A phenylalanine sits midway along a serine-rich strand in the target, endo-polygalacturonase from Diabrotica virgifera virgifera. A 73-residue minibinder lays its second strand alongside, with a helix reaching the nearby loops. All structures and binding outcomes here come from computation, with no assay behind them.

Target sequence: MVFNGIKCTGSHGLSFSAGSNTNDHAKYATINNITFSNCELKDGAIGIHVKTKRGTGLITNVTYDHITMTGMQKDGIYINQDYGDVGNTTRDFQITNLKVSNVEGSIHGKGARAVHIVCNDKKCANWQWSNIDISGGAKDYCNFHPTGFDC

Starting binder: LFKQSLVIYPFTYKDKDGEVQEGQTVHIYDDLAPDVDEQIEDEKAEIGADVKRIQGVENADVSIIRIPLKTNN

Co-folded model of the target and the binder:
Amino acid sequence: MVFNGIKCTGSHGLSFSAGSNTNDHAKYATINNITFSNCELKDGAIGIHVKTKRGTGLITNVTYDHITMTGMQKDGIYINQDYGDVGNTTRDFQITNLKVSNVEGSIHGKGARAVHIVCNDKKCANWQWSNIDISGGAKDYCNFHPTGFDC
Amino acid sequence: LFKQSLVIYPFTYKDKDGEVQEGQTVHIYDDLAPDVDEQIEDEKAEIGADVKRIQGVENADVSIIRIPLKTNN
């Protein structure tokens, strides 16, 4: 499924949510084969936000390609396998085959990070990232390192 | 089995000049999560709060358009 030419403002531009806030028994939760291409994100909080919560499952074959973002007040790209901060990690979801290419723009919130990755290296695999140029903010944070992106 | 939804959150607010402005956010949700309907509603509220804070306005109207995505299970 390809979503081309989406324009977002205001909040979390292009987002994914997987798992449950309250139920550890969310099984067979799979997000697969989603592409966002040629999208513009303006005047928001977080441009690209991938969130996983309680339960088990898979996010795979997700592509962000040719994305521009400006005026982000928080992170540019935030991959957060521990969303919701419910005490125990939600790091049982797998996030595989995440492609991010040709992303450019700026963020301007103090403490904001152009790239912010919180992912368990036992559950995150085969991320192919290239040509990421987001200016502003604090130093990137990555506890898992995509191929083709230095953080 | 893949069960996923595209959710579009269109919103409007009045800017400082009284002009109506429009925007949107786009989310993919996991339909197998037992509380996904509640998550969608909670995110609507968070988007409203974000729009008000970012734009410096007192009110924002946020809507929900949910489109189930077909899968080749």
């Amino acid at each position: 499924m390809v979503f081309n030419g989406i324009k977002c403002t205001g909040s979390h531009g292009l987002s994914f949510s997987a798992g449950s806030n309250t139920n550890d028994h969310a099984k067979y939760a799979t997000i697969n084969n989603i592409t966002f291409s040629n999208c513009e994100l303006k005047d928001g909080a977080i441009g690209i936000h991938v969130k996983t919560k309680r339960g088990t499952g898979l996010i795979t074959n997700v592509t962000y390609d040719h994305i521009t973002m400006t005026g982000m007040q928080k992170d540019g790209i935030y991959i957060n396998q521990d969303y919701g901060d419910v005490g125990n990690t939600t790091r049982d979801f797998q996030i595989t085959n995440l492609k991010v290419s040709n992303v450019e723009g700026s963020i301007h919130g103090k403490g904001a990070r152009a790239v912010h990755i919180v992912c368990n290296d036992k559950k995150c695999a085969n991320w192919q990232w290239s040509n990421i140029d987001i200016s502003g903010g604090a130093k990137d944070y990555c506890n898992f390192h995509p191929t083709g992106f230095d953080c | 089995l893949f069960k996923q939804s595209l959710v579009i959150y269109p919103f409007t607010y009045k800017d400082k000049d009284g002009e109506v402005q429009e925007g949107q956010t786009v989310h993919i949700y996991d339909d197998l999560a037992p509380d996904v309907d509640e998550q969608i509603e909670d995110e609507k509220a968070e988007i409203g709060a974000d729009v008000k804070r970012i734009q410096g306005v007192e009110n924002a109207d946020v809507s929900i358009i949910r489109i189930p995505l077909k899968t080749n299970n």

Each mutant is compared with the working design, the best so far. Substitutions are always in the binder and are carried forward only where stated.

## Mutant 1: Y29→F

Y29, in the binder's second strand, rests against target S17. Is complex formation predicted to be favoured or disfavoured by Y29→F?

Neither; the prediction is about the same. F29 keeps that contact, suggesting that the hydroxyl contributes little.

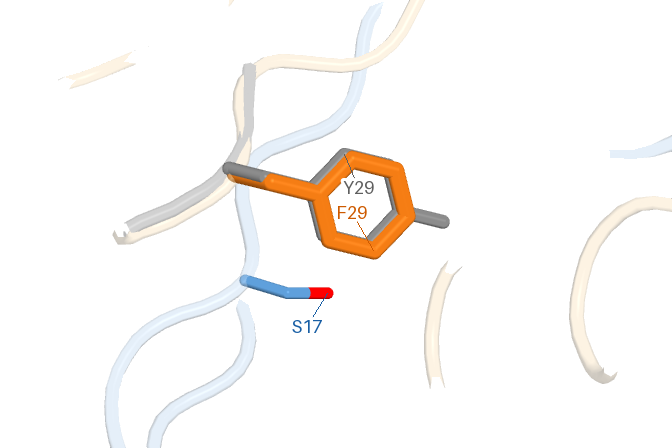
Y29→F beside target S17, with the old side chain gray, the new one orange and target residues blue. Only one of the repeated predictions is pictured each time, with dashes for its possible hydrogen bonds; a bond that most other predictions lack is treated as absent in the text.

## Mutant 2: R53→N

R53, in the helix, hydrogen-bonds to target Q73 but lies near the positive target K74. Is R53→N a favourable change for predicted binding?

It is neutral. N53 only grazes Q73, so losing the bond may offset relief from charge repulsion, or neither may matter much.

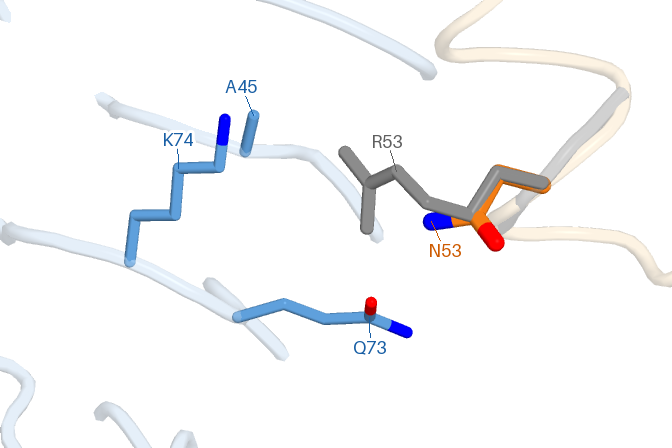
R53→N with target A45, Q73 and K74.

## Mutant 3: F11→Y

F11, in the first strand, lies against target T9 and G10. Is the binder predicted to be worse after F11→Y?

No, it is expected to bind about the same. Y11 adds hydrogen bonds to both residues while binder V51 loses contact with target G10. New hydrogen bonds need not pay, perhaps because they replace bonds to water.

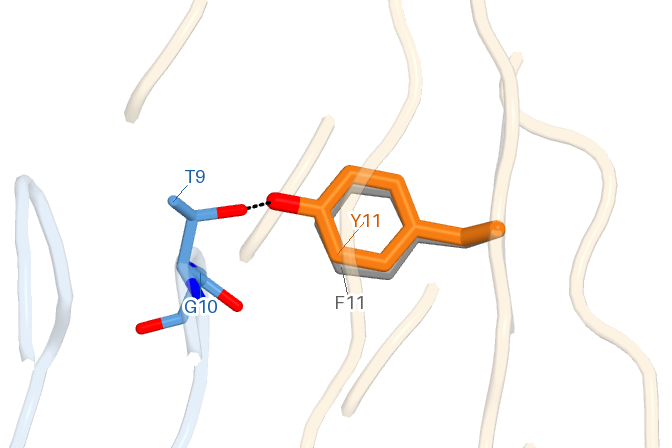
F11→Y with target T9 and G10.

## Mutant 4: K3→L

K3, in the N-terminal loop, brushes target T30. Is K3→L expected to keep, gain or lose binding?

It is likely to keep it. L3 is equally peripheral, and its hydrophobic side chain apparently finds little to cover.

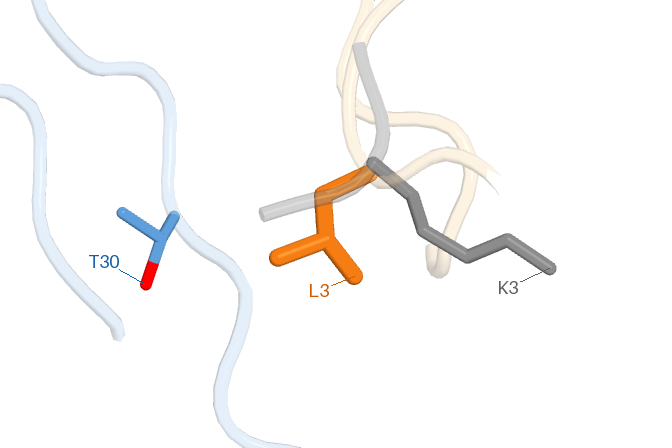
K3→L beside target T30.

## Mutant 5: Q24→K/R53→Q

Q24, in the second strand, hydrogen-bonds to the backbone of target K7 and T9, while R53 bonds to target Q73. How does Q24→K/R53→Q rate for predicted binding?

Neutral, most likely. K24 preserves the backbone bonds, and Q53 makes no lasting contact. This again suggests that the arginine is dispensable.

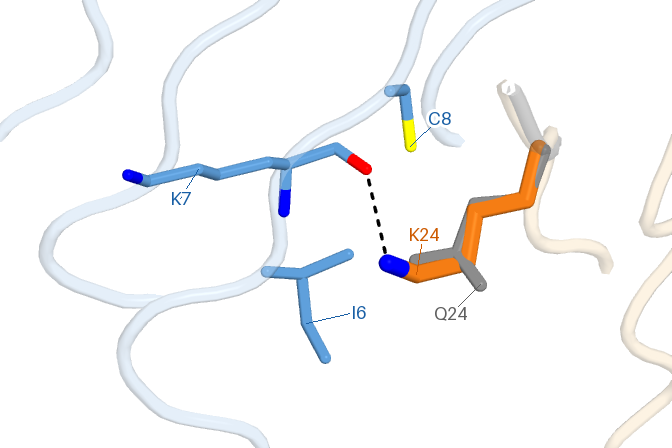
Q24→K with target I6, K7 and C8.

## Mutant 6: L69→F

L69, in the third strand, packs against target F3. Does L69→F favour or disfavour the modelled complex?

Neither. F69 reaches target M1 and I34 instead, and binder I28 picks up F3, but binder Q4 loses target N32 and I34. The larger ring seems merely to redistribute contacts.

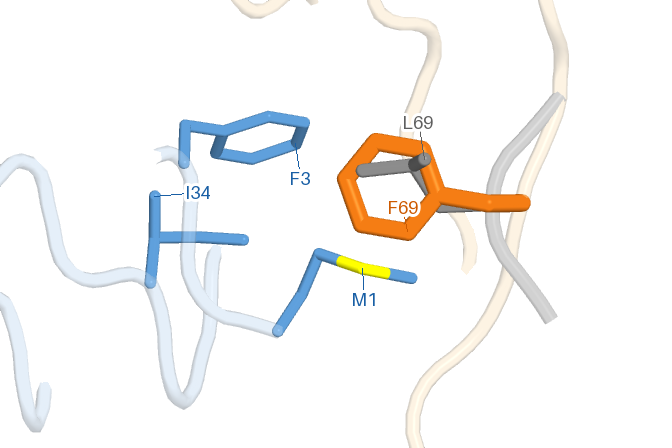
L69→F with target M1, F3 and I34.

## Mutant 7: Y29→L/D30→S

Y29 touches target S17. Its strand neighbour D30 bonds to the backbone of target S17 and G19 and touches A18 and A29. Would Y29→L/D30→S be favourable for predicted binding?

It is neither favourable nor harmful. L29 makes only glancing contact, and S30 gives up A18 and G19. The backbone pairing with S17 survives, which may explain the tolerance.

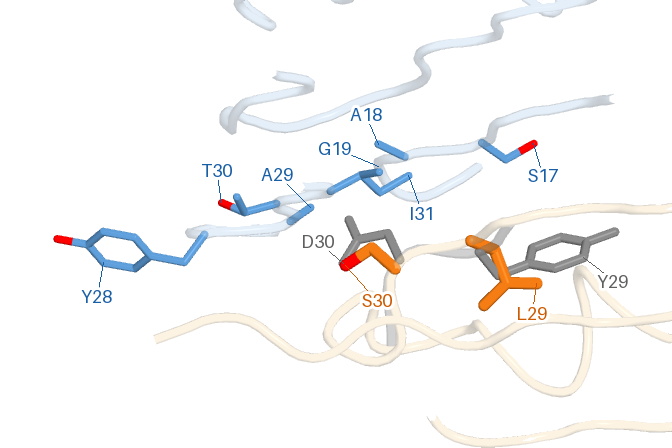
Y29→L/D30→S with target S17, A18, G19 and A29.

## Mutant 8: H27→D

H27, midway along the second strand, rests on target S15. Does H27→D make a worse binder in the prediction?

No, a better one, and it becomes the working design. D27 keeps S15, hydrogen-bonds to target S17 and the backbone of F16 and S17, and forms a salt bridge with target K51. A short carboxylate probably suits this cluster of hydrogen-bond donors and positive charge.

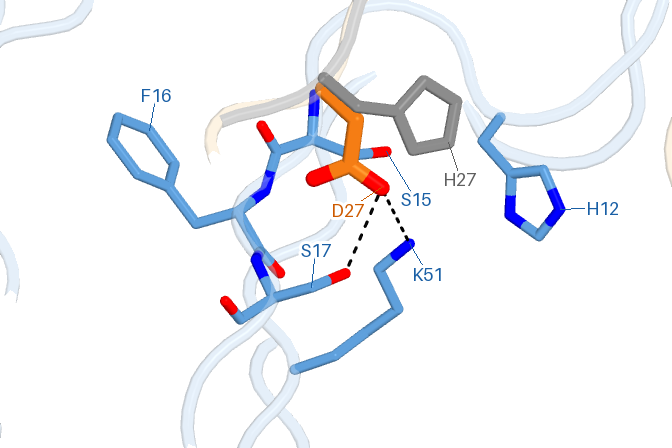
H27→D with target S15, F16, S17 and K51.

## Mutant 9: K3→T

Loop residue K3 now skims target A29 and T30. Should we expect K3→T to keep, gain or lose binding?

A gain is predicted, and the substitution is carried forward. T3 hydrogen-bonds to the backbone of target T30. Since leucine made no difference, the benefit probably comes from this short polar side chain rather than from removing the charge.

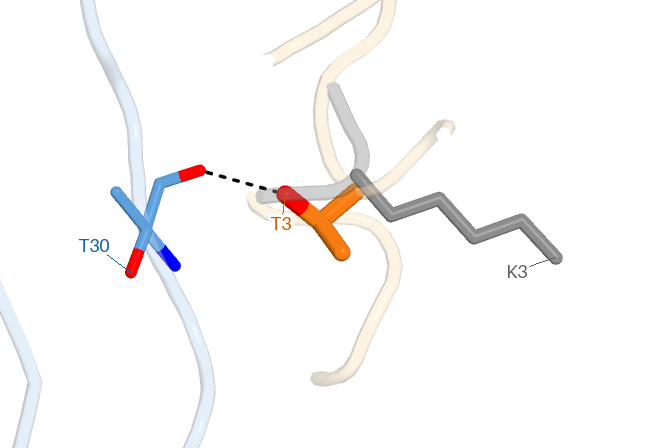
K3→T beside target T30.

## Mutant 10: T25→D/T71→H

T25, in the second strand, touches target S11. T71, in the C-terminal loop, touches target T30 and hydrogen-bonds through its backbone to N32. How does T25→D/T71→H rate in the prediction?

Harmful, most likely. D25 bonds to the backbone of target H12 and G13, and H71 to that of T30, but the bond from position 71 to N32 goes. Binder Q4 and V26 also lose packing on target I34 and C8, respectively. Neither substitution can be blamed alone.

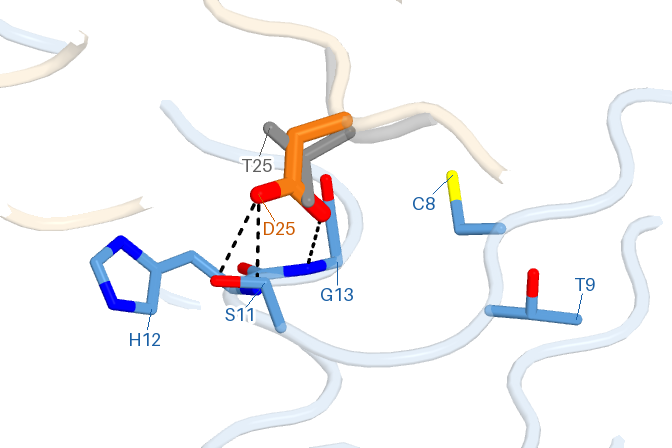
T25→D with target S11, H12 and G13.

## Mutant 11: I47→R

I47, in the helix, packs against target S11. Is complex formation computed to be favoured or disfavoured by I47→R?

Strongly disfavoured. The mutant cannot be placed reliably on the target, so its contacts are unknown. A long, charged side chain may not fit where the helix meets this loop.

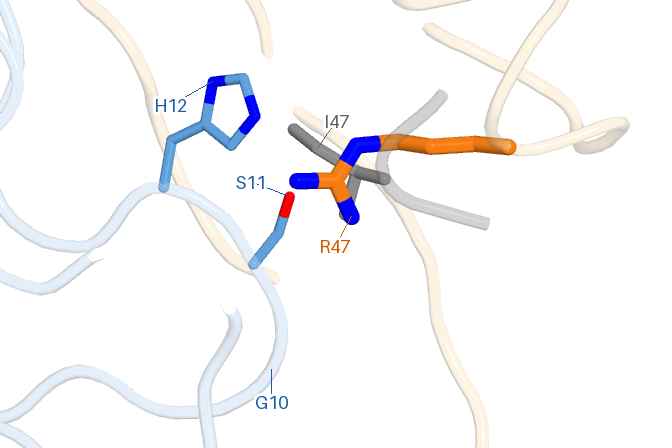
I47→R overlaid on the earlier design's pose, with target G10, S11 and H12.

## Mutant 12: D35→W

D35, in the loop before the helix, hydrogen-bonds to target S20 and the backbone of N21. Is D35→W favourable for predicted binding?

No, it is very unfavourable, and no trustworthy arrangement of the complex emerges. Tryptophan presumably forfeits those bonds and crowds a spot suited to a small polar residue.

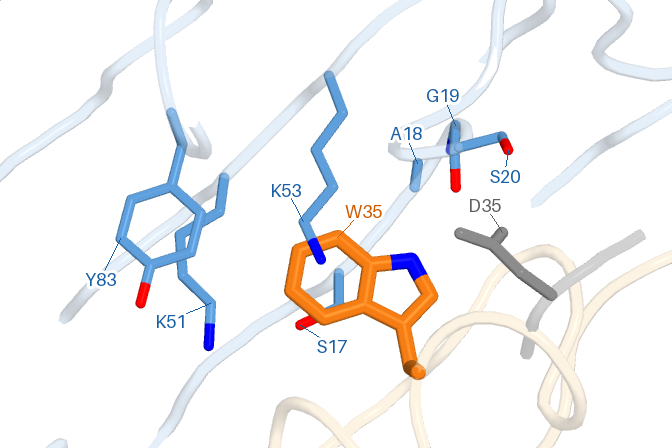
D35→W overlaid on the earlier design's pose, with target G19, S20, K51 and K53.

## Mutant 13: Q4→Y

Q4, in the first strand, touches target I31 and I34 and bonds to the backbone of N32. Is the binder expected to be worse after Q4→Y?

No, about the same. Y4 retains I31 and the N32 bond and trades I34 for T30, apparently an even exchange.

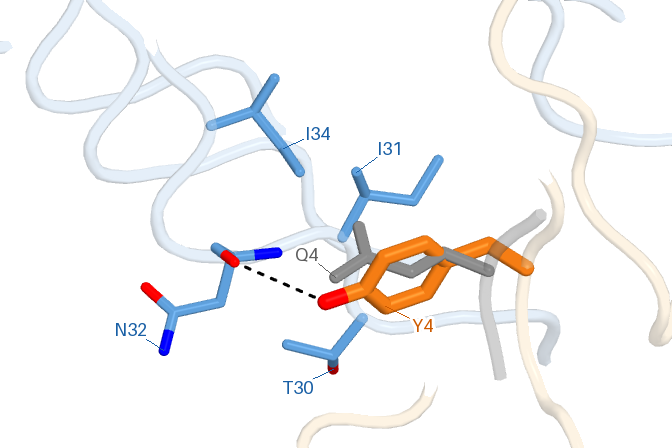
Q4→Y with target T30, I31, N32 and I34.

## Mutant 14: L32→Y/Q55→K

Loop residue L32 lies against target Y28 and A29, while Q55, in the helix, just reaches target D43. Is L32→Y/Q55→K expected to keep, gain or lose binding?

It is likely to gain, and both substitutions join the working design. Y32 shifts onto target K27, K55 hydrogen-bonds to target T9, and binder V51 gains a backbone bond with target G10. These may outweigh the loss of the salt bridge between binder E43 and target K51, though the credit cannot be divided between the substitutions.

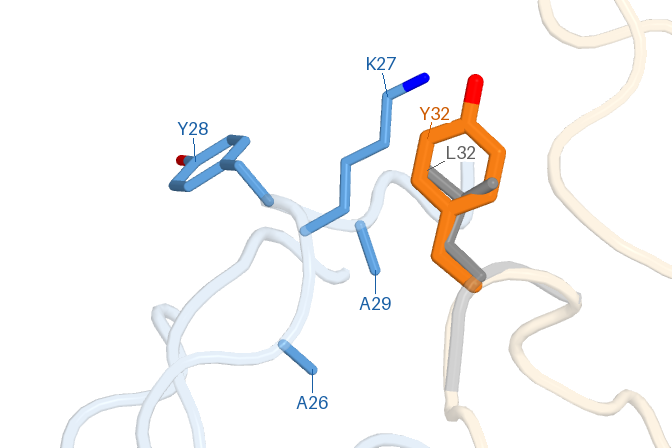
L32→Y with target K27, Y28 and A29.

## Mutant 15: Q4→R

Q4 still touches target I31 and I34 and bonds to N32. How would you rate Q4→R for predicted binding?

Probably harmful. R4 keeps the bond but leaves both isoleucines, whereas tyrosine retained I31. Binder T3 and T71 also lose target T30, and binder L69 loses target F3. A charged side chain seems to unsettle this partly hydrophobic patch.

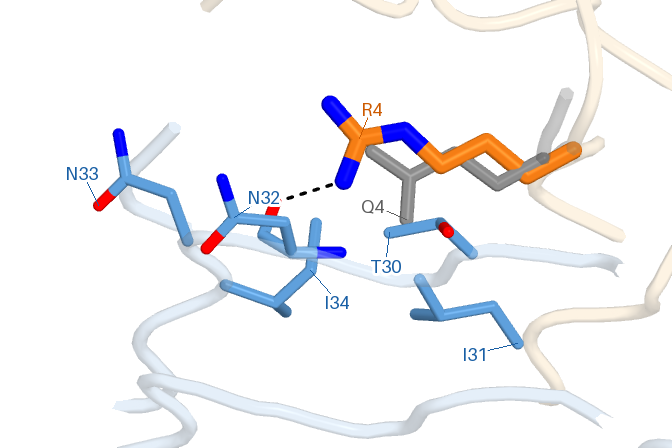
Q4→R with target T30, I31, N32 and I34.

## Mutant 16: V51→I

V51, in the helix, packs against target G10 and shares a backbone hydrogen bond with it. Does V51→I favour or disfavour the predicted complex?

It disfavours it. I51 scarcely meets G10, binder K55 loses target T9, and binder Q39 loses its bond to target K53. The extra carbon may push the helix off a close fit.

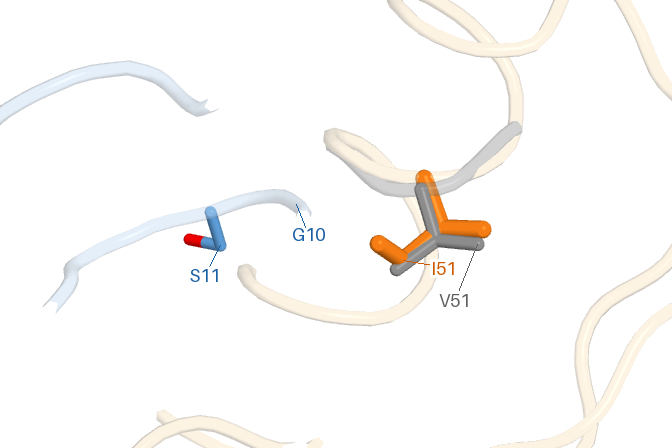
V51→I with target G10 and S11.

## What the target wants

The best design is mutant 14, which carries K3→T/H27→D/L32→Y/Q55→K. Its interface is modelled with confidence, and it is predicted to bind far better than the start.

Final binder: LFTQSLVIYPFTYKDKDGEVQEGQTVDIYDDYAPDVDEQIEDEKAEIGADVKRIKGVENADVSIIRIPLKTNN

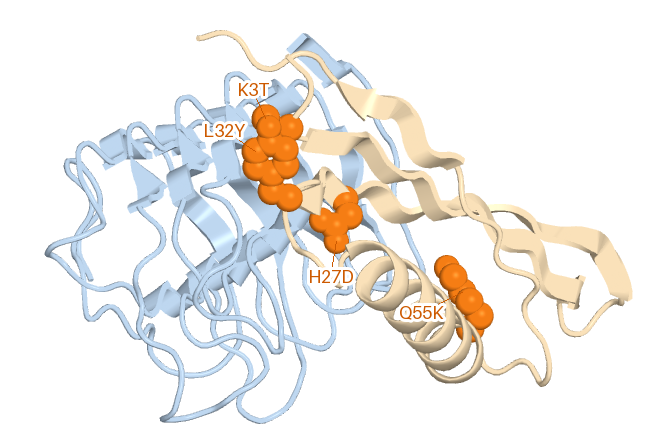
The final complex, with the target pale blue, the binder pale orange and side chains that differ from the start as orange spheres.

The predictions favour a binder strand, residues 24 to 30, paired with the target backbone. Its V26 and I28, never varied here, supply hydrophobic packing, with I28 against target F16, I31, I34 and F36. Position 27 favours aspartate facing target S17 and K51, and position 3 favours threonine bonding to target T30.

Around this core, the predictions favour a small polar D35 at target S20 and N21, compact hydrophobic I47 and V51 at target S11 and G10, and an uncharged residue at position 4. Y32 and K55 are supported only as a pair. Positions 11, 24, 29, 30, 53 and 69 tolerate the substitutions tried.

The predictions argue most strongly against tryptophan at 35 and arginine at 47, and also against isoleucine at 51, arginine at 4 and the combination T25→D/T71→H. An added hydrogen bond is no guarantee of better predicted binding, especially when existing packing is lost.